User: The target is a bacterial peroxiredoxin, one of a family of enzymes that break down peroxides. The binder is a minibinder of 90 residues.
Target sequence: MLAAALFVAACTAANTATATPPAGTPAPPFTAVDSNGKKHSLSDFKGKFVVLEWVNFDCPFVVRHYKSGNMQALQRKYTAKGVVWLSINSSAVGKQGYFSPAEINAKIKERNAAPTAYLIDTDGTIGKAYGAKTTPHMYVIDPEGNLIYQGAIDDSASTDPNEKAKVNYVEAALEAAMAGKPVAVPTTKPYGCSVKYK
Starting binder sequence: DDDDDEEELEEEREQLIDRIEIDFEMIIILVKELQKNVRKFIRKVKNGELDEELEKLFEEIMERKEQFYKMLKSFRKEMEELIELEERMQ

Folding the sequences together gives this model.
């Protein structure tokens, strides 16, 4: 018992210190409960493209994309094409961006957000496995379960809803992969507030 | 036991420092954008452009100022956590 507890603690700490998994590798598996109490596993979506969006609705870098309508437009466009869009909140209790499920659902409605599901990761297990550093931090997973993009949503780090980015990296990755082409920019440096882990 | 705990604390410290550095960089971005908006507001007032766009700009500035305060509050907590973590490592 003592040795097992020490190894689990050490392994957990070591895993949380590792960098974001490289593009082209299997996406780390997870199971999480959404804001409506429904359980989802990444493996449930095999055969579909999956977008992961790390979110903190109090973060001005996230607010920018919901005020501009950019995030909702991407969510609606790609869910209509069969992409699974998962918003993920890794804010710990008592920190910026932590909300109860009811508050999350109210904010989704208020922001006219359109994810497939909004996942709760309050203990940070999923966020740390993915090396999520900011909100937003974006990941695209192909139908075989491999990461094909991770990083920023776009090429313009800003909190201004009127800012026009030249390239949306999530859209570029999805369009290339859906056309059977390699993703030209598979990794970028994300921008936004740090994830408010425990 | 002590070696594992100390290594875990050092990893926790490095993650916290990384989060502090990220948030500082992002605060700088927000402050520079707020400065630009305030300069635009002043220019419009000086030019007598007291229109609906000016009112919307004023409200945007106040909202962004509130976001800035929330980021500072979170940043302060991170700094205090770093101090507490360093005290535990001694």
Where does the binder sit?

Reply: Its two long helices cover a patch with three characters. The target's Phe61, Pro60, Tyr191 and Gly192 offer a largely greasy surface. Lys95, Lys133, Lys189 and Lys196 make the surroundings positive. Ser158, Thr159 and Asp160 form a polar edge. In helix 1, binder Met26 covers Phe61 while Asp23 and Glu25 pair with Lys196 and Lys189. Every structure and every verdict here is a model's prediction; none comes from an experiment.

User: The first mutant combines Glu11 to Gln, Ile29 to Thr, Glu33 to Leu and Gln67 to Phe. In the binder, Ile29 lies against the target's Phe61, Glu33 hydrogen-bonds to Ser158 and Thr159, Gln67 rests on Pro60, and Glu11 has no steady contact. How does it fare?

Reply: It is predicted to be strongly deleterious, so the start remains the best design so far. Leu33 swaps the hydrogen bonds for packing against Thr159 and Asp160. Thr29 still reaches Phe61 and adds Ser158, while Phe67 touches Pro60 and Val63. Threonine is more polar than isoleucine, which may suit Phe61 less, but the contacts don't explain so large a drop.

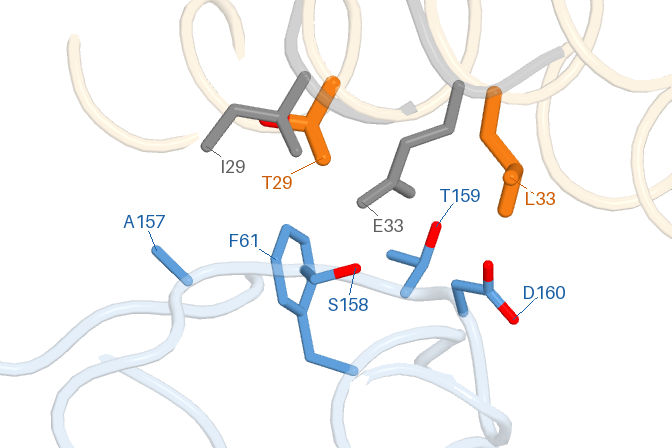
Binder mutations Glu33 to Leu and Ile29 to Thr beside the target's Phe61, Ser158, Thr159 and Asp160, with old side chains gray, new ones orange and target residues blue. These views use one predicted model apiece and draw its polar contacts as dashes; the text goes by what most predictions agree on, which may be fewer bonds.

User: Next come Asp1 to Thr, Ile22 to Ala, Met26 to Gln and Arg64 to Asn. Asp1 is free of the target. Ile22 sits on the target's Ser194, Met26 covers Phe61, Tyr191 and Gly192, and Arg64, in helix 2, hydrogen-bonds to Thr159. What happens?

Reply: Predicted affinity decreases sharply, and this mutant is dropped. The binder settles in a different pose, with Ala22 against Pro60 and Phe61, Gln26 on Phe61 and the backbone of Gly192, and Asn64 hydrogen-bonded to Lys189. A likely contributor is the loss of greasy surface at 22 and 26, since alanine is small and glutamine polar.

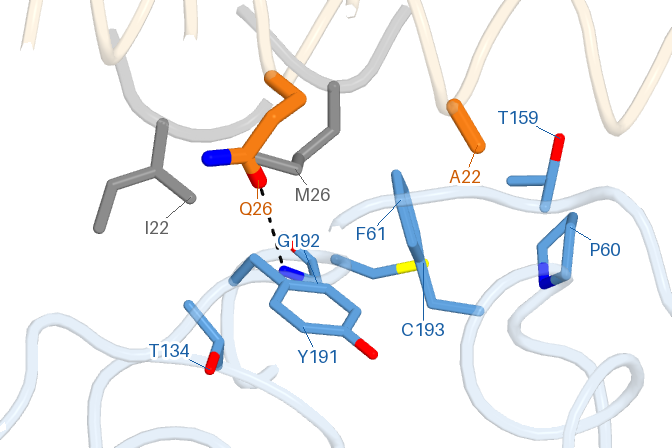
Binder mutations Met26 to Gln and Ile22 to Ala near the target's Pro60, Phe61, Tyr191 and Gly192.

User: And Arg19 to Ala, Lys32 to Arg, Gln67 to Asp and Ser74 to Val? Arg19 touches the target's Ser194 and Tyr197 but also lies close to Lys95, another positive charge. Gln67 is on Pro60, Ser74 only grazes Gln96 and Lys196, and Lys32 makes no contact.

Reply: This one is a better predicted binder and becomes the best design so far, so all four mutations are carried forward. Ala19 scarcely meets Ser194, Asp67 stays on Pro60, and Val74 now rests on Gln96. Ile22 also gains Lys133, although Arg64 loses its hydrogen bonds to Thr159. Relief of the repulsion between Arg19 and Lys95 probably helps, though the four mutations are not separated.

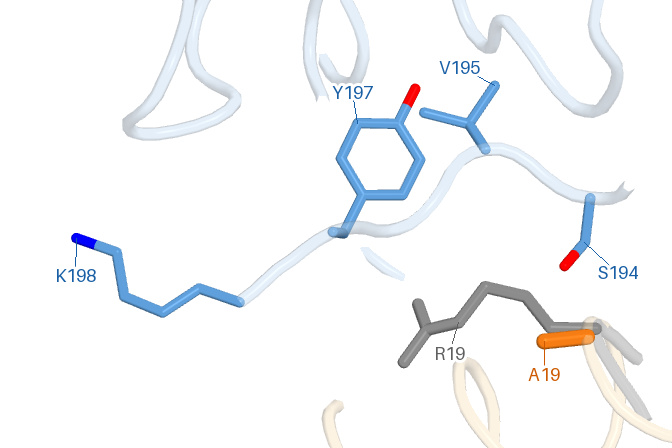
Binder mutation Arg19 to Ala near the target's Ser194, Val195, Tyr197 and Lys198.

User: On that background, consider Gln15 to Met, Ala19 to His, Asp23 to Tyr and Glu25 to Asp. Gln15 hydrogen-bonds to the target's Lys128 and the backbone of Lys198 and lies on Tyr197. Asp23 hydrogen-bonds to Ser194 and forms a salt bridge with Lys196; Glu25 forms one with Lys189.

Reply: The mutant is predicted to be very harmful and is not kept. Tyr23 touches Ser194 and hydrogen-bonds to Lys196, but the salt bridge is gone. Asp25 hardly reaches Lys189, Met15 keeps only Tyr197, and His19 contacts Ser194. The likely weak point is position 23, where neutral tyrosine cannot replace aspartate's negative charge beside Lys196.

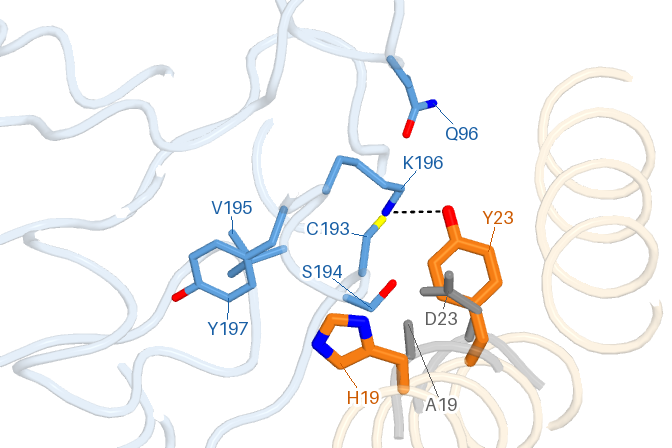
Binder mutations Asp23 to Tyr and Ala19 to His around the target's Ser194, Lys196 and Tyr197.

User: What about Glu14 to Leu, Ala19 to Ile, Leu30 to Lys and Glu33 to His? Glu14 just brushes the target's Ala17, Ala19 makes slight contact with Ser194, Leu30 does the same with Thr159, and Glu33 hydrogen-bonds to Ser158 and Thr159.

Reply: A large predicted loss, so the best design so far stands. Lys30 lies on Thr159, His33 hydrogen-bonds to Thr159 and meets Asp160, and Ile19 covers Ser194, while Leu14 touches nothing. Elsewhere, Met71 leaves Pro60. The contacts at the mutated positions don't account for a drop this large.

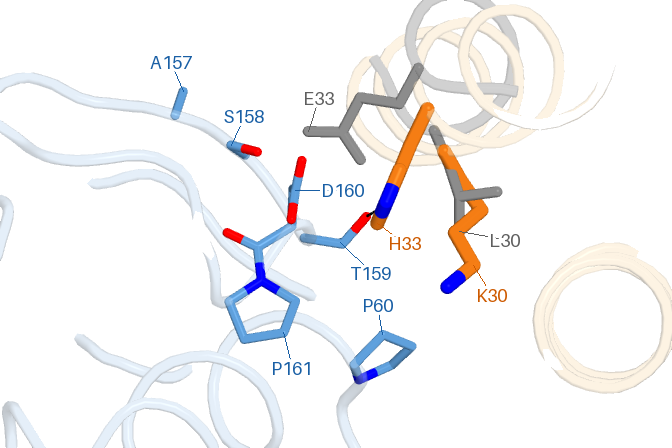
Binder mutations Glu33 to His and Leu30 to Lys near the target's Ser158, Thr159 and Asp160.

User: Now Glu33 to Ile, Lys36 to Arg, Leu57 to Val and Tyr69 to Arg. Only Glu33 has contacts beforehand, its hydrogen bonds to the target's Ser158 and Thr159. Does losing them matter?

Reply: The group is predicted to be neutral, and it is not carried forward. Ile33 keeps contact with Ser158 alone, while Arg36 forms a salt bridge with Glu163, and Arg64 regains a hydrogen bond to Thr159. Those gains may offset the lost hydrogen bonds. Val57 and Arg69 stay clear of the target.

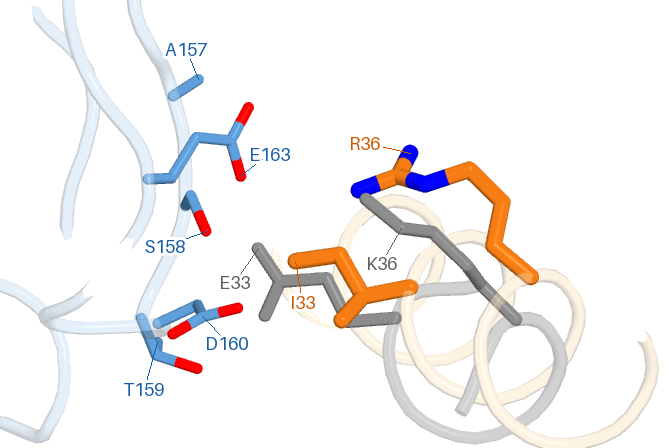
Binder mutations Glu33 to Ile and Lys36 to Arg near the target's Ser158, Thr159, Asp160 and Glu163.

User: Take Ala19 to Asn, Met26 to His, Glu33 to Asn and Asp67 to Val. Met26 covers the target's Phe61, Tyr191 and Gly192, Asp67 lies on Pro60, and Ala19 and Glu33 are as before.

Reply: Predicted to be strongly deleterious, it leaves the best design so far unchanged. His26 keeps all three neighbors and adds a hydrogen bond to the backbone of Gly192. Asn19 hydrogen-bonds to the backbone of Val195, Asn33 holds only Ser158, and Val67 stays on Pro60. Histidine is more polar than methionine, which may suit this greasy spot poorly despite the extra bond.

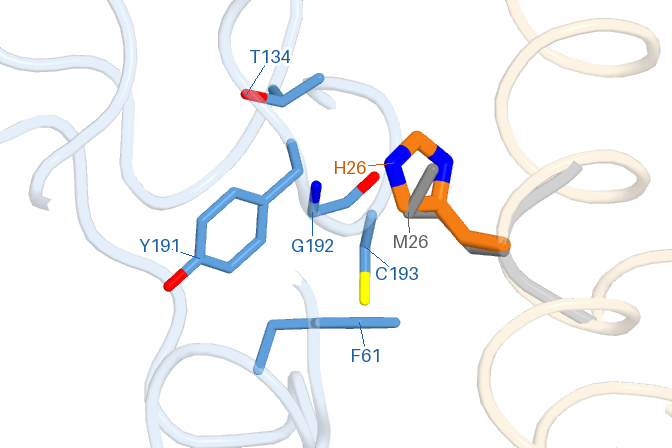
Binder mutation Met26 to His against the target's Phe61, Tyr191 and Gly192.

User: How about Gln15 to His, Asp23 to Leu, Met26 to Tyr and Glu60 to Phe? Gln15 holds the target's Lys128 and Lys198, Asp23 holds Ser194 and Lys196, Met26 covers Phe61, and Glu60, in helix 2, sits near Asp160, a like charge.

Reply: It is a much poorer predicted binder and is set aside. The pose shifts: His15 moves to Lys133, Thr134, Lys189 and Pro190, Leu23 to Pro60 and Phe61, and Tyr26 to Thr159, Asp160 and Pro161. Phe60 touches nothing. Uncharged leucine cannot form aspartate's salt bridge with Lys196, a plausible part of the loss.

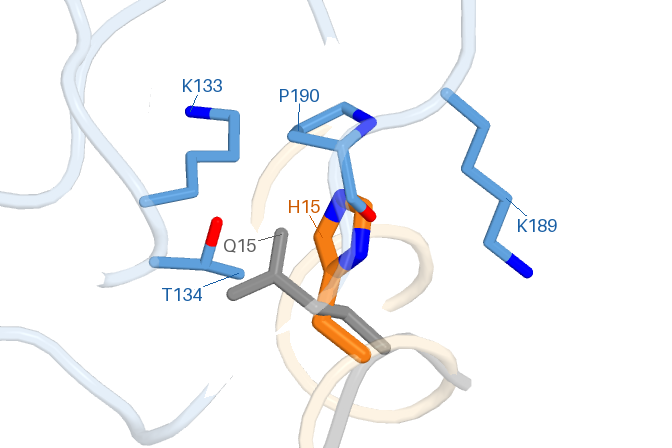
Binder mutation Gln15 to His near the target's Lys133, Thr134, Lys189 and Pro190, with the old binder laid onto the new pose.

User: Then Gln15 to Asp, Glu25 to Asp, Lys36 to Gln and Arg64 to Gly. Gln15 hydrogen-bonds to the target's Lys128, Glu25 bridges to Lys189, Arg64 lies near the like-charged Lys67, and Lys36 is free.

Reply: Predicted affinity hardly moves, and the mutations are not adopted. Asp15 forms a salt bridge with Lys128, as does the binder's Glu11, but Asp25 loses Lys189. Gln36 and Gly64 have no steady contact. The new charge pairing at Lys128 may compensate for the one lost at Lys189.

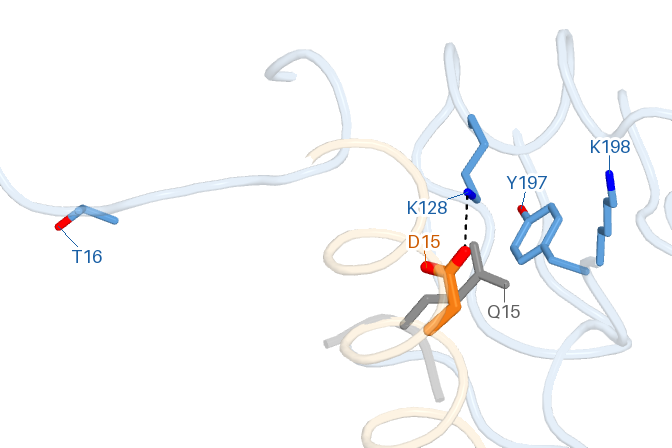
Binder mutation Gln15 to Asp near the target's Lys128, Tyr197 and Lys198.

User: Try Gln15 to Met, Ala19 to Met, Glu33 to Asp and Lys36 to Arg. Gln15 and Glu33 have their usual hydrogen bonds, Ala19 grazes the target's Ser194, and Lys36 is unattached.

Reply: The combination is predicted to be harmless but no improvement, so nothing changes. Asp33 reproduces Glu33's contacts with Ser158 and Thr159. Met15 lies on Lys128 and Tyr197, Met19 on Ser194 and Lys196, and Arg36 bridges to Asp160 and Glu163. Aspartate has the same charge as glutamate, which fits the preserved contacts at 33.

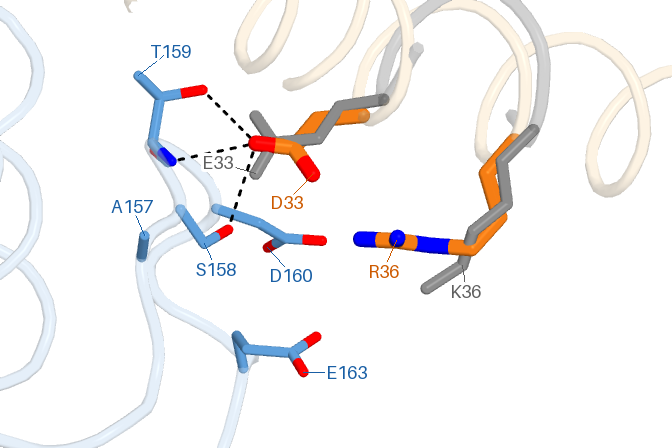
Binder mutations Glu33 to Asp and Lys36 to Arg around the target's Ser158, Thr159, Asp160 and Glu163.

User: What of Glu11 to Gln, Ala19 to Val, Met26 to Lys and Glu33 to Thr? Met26 is again on the target's Phe61, Tyr191 and Gly192, Glu33 on Ser158 and Thr159, Ala19 beside Ser194, and Glu11 off the surface.

Reply: A severe predicted loss; the mutant is rejected. The model cannot place this binder reliably, so there are no new contacts to interpret. Lysine would bring a positive charge to the greasy patch under position 26, a likely problem, though the other three mutations may contribute.

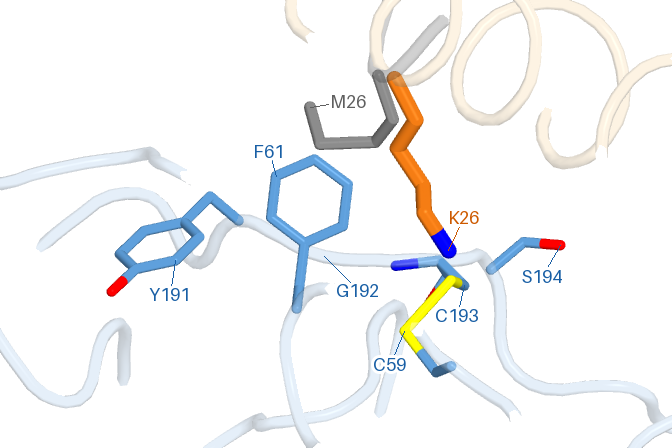
Binder mutation Met26 to Lys near the target's Phe61, Tyr191 and Gly192, with the mutant laid onto the earlier design's pose.

User: Next, Glu11 to Tyr, Gln15 to His, Ile29 to Val and Val74 to Arg. Ile29 lies on the target's Phe61 and Ala157, Val74 on Gln96, Gln15 on Lys128, Tyr197 and Lys198, and Glu11 is free.

Reply: Predicted affinity decreases, plainly though not drastically, and the best design so far holds. Tyr11 gains Lys128, His15 keeps only Tyr197, and Val29 keeps Phe61 but loses Ala157. Arg74 hydrogen-bonds to Gln96 yet comes close to Lys196, so repulsion between like charges may contribute.

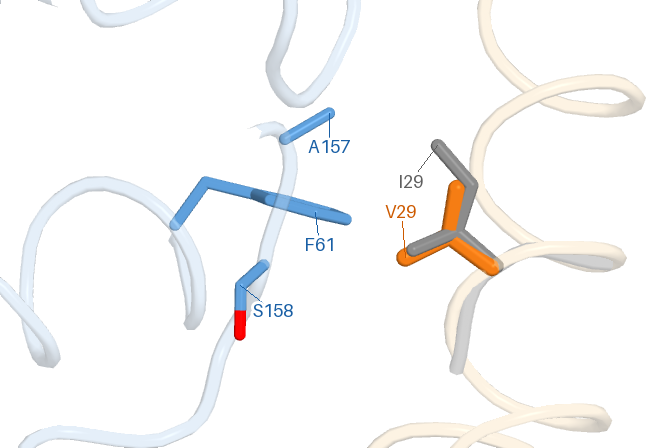
Binder mutation Ile29 to Val near the target's Phe61, Ala157 and Ser158.

User: And Glu11 to Leu, Glu14 to Asp, Ile22 to His and Asp23 to Tyr? Ile22 sits on the target's Lys133 and Ser194, Asp23 bonds to Ser194 and Lys196, Glu14 skims Ala17, and Glu11 is free.

Reply: The mutant is predicted to be highly deleterious and goes no further. His22 touches only Thr134, and Tyr23 meets Cys193 and Ser194. Leu11 and Asp14 have no steady contact. Lys196 loses its salt bridges with both Asp23 and Glu78 of the binder, and that missing charge pairing is a reasonable suspect.

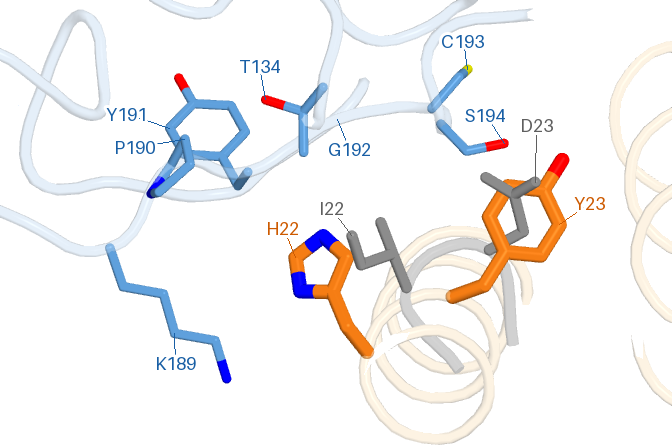
Binder mutations Ile22 to His and Asp23 to Tyr near the target's Thr134, Cys193 and Ser194.

User: Consider Gln15 to Asp, Ile22 to Gln, Met26 to Ile and Asp67 to Trp. The old residues touch the target's Lys128, Tyr197 and Lys198 (Gln15), Lys133 and Ser194 (Ile22), Phe61, Tyr191 and Gly192 (Met26), and Pro60 (Asp67).

Reply: It is a poorer predicted binder, and its mutations are left out. Trp67 spreads over Asp58, Cys59, Pro60 and Val63, and Asp15 bridges to Lys128. Gln22 hydrogen-bonds to the backbone of Gly192 but leaves Lys133, while Ile26 loses Tyr191 and gains Cys193. Glutamine's polarity at 22 may hurt, yet the contacts alone don't settle it.

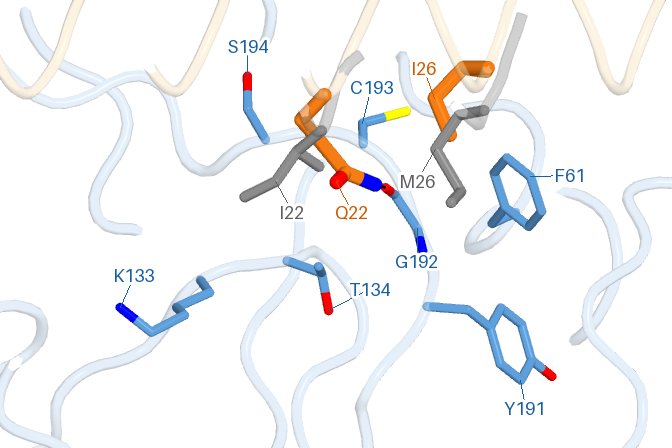
Binder mutations Ile22 to Gln and Met26 to Ile near the target's Phe61, Lys133, Tyr191, Gly192 and Ser194.

User: Finally, Glu33 to Ile, Glu60 to Ser, Glu63 to Asp and Lys70 to Ile. Glu33 hydrogen-bonds to the target's Ser158 and Thr159, Glu60 sits near Asp160, Glu63 bridges to Lys67, and Lys70 is free.

Reply: This is a predicted gain, so all four mutations are kept and the mutant becomes the best design so far. Ser60 hydrogen-bonds to Asp160, Ile70 covers Pro60, Ile33 rests on Ser158, and Asp63 gives up Lys67. Arg64 again hydrogen-bonds to Thr159. Removing the negative charge facing Asp160 is a likely help, though no mutant isolates it.

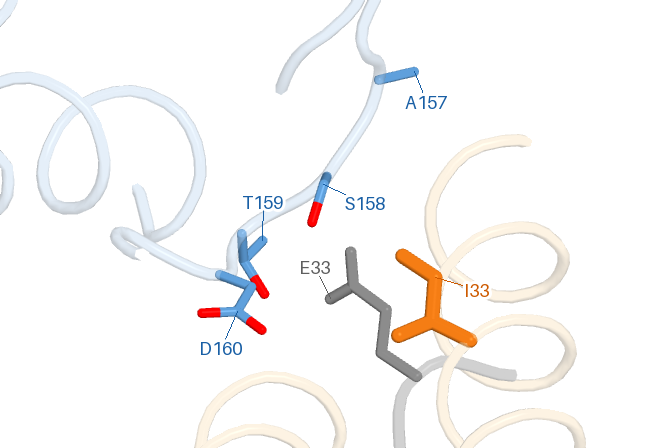
Binder mutation Glu33 to Ile near the target's Ala157, Ser158, Thr159 and Asp160.

User: Which design is best overall, then?

Reply: That last mutant, which combines both sets of accepted mutations and is predicted to bind better than the start.
Best design sequence: DDDDDEEELEEEREQLIDAIEIDFEMIIILVRILQKNVRKFIRKVKNGELDEELEKLFESIMDRKEDFYIMLKVFRKEMEELIELEERMQ

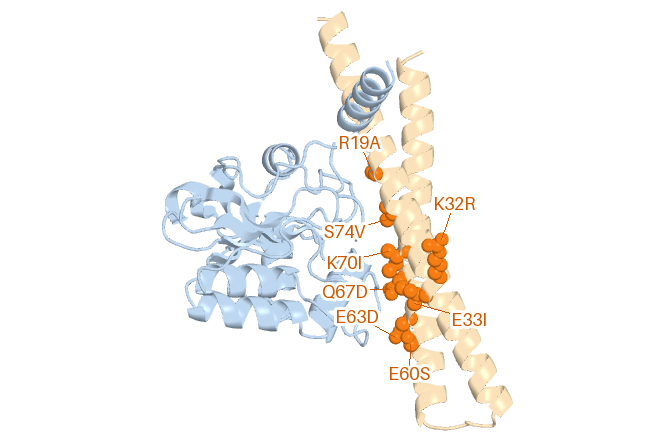
The whole complex, target pale blue and binder pale orange, with side chains that differ from the start shown as orange spheres.

User: So what does this target want from a binder?

Reply: The predictions favor a greasy core ringed by matched charges. At 26, keep methionine over the target's Phe61, Tyr191 and Gly192: every mutant that replaced it fared worse, whether with a polar, charged, aromatic or branched residue. Isoleucine at 22 and 29 follows the same pattern. All of these changes came in groups, so no single position is proven decisive.

Asp23 should stay negative to pair with Lys196, since each mutant with tyrosine or leucine there did much worse. Glu78 and Glu81 also face lysines, and Lys77 reaches the backbone of Gly94, but none of these three was varied. Position 25 looks more forgiving, because aspartate there appeared in a neutral group as well as a harmful one.

Near Asp160, the predictions favor serine at 60 over glutamate, with Arg64 nearby. Position 33 tolerates aspartate or isoleucine in some combinations, and isoleucine at 70 adds cover on Pro60. Avoid positive side chains facing Lys95 or Lys196, as at 19 and 74, and don't assume that more contacts mean stronger predicted binding: tryptophan at 67 gained several in a mutant that still lost ground.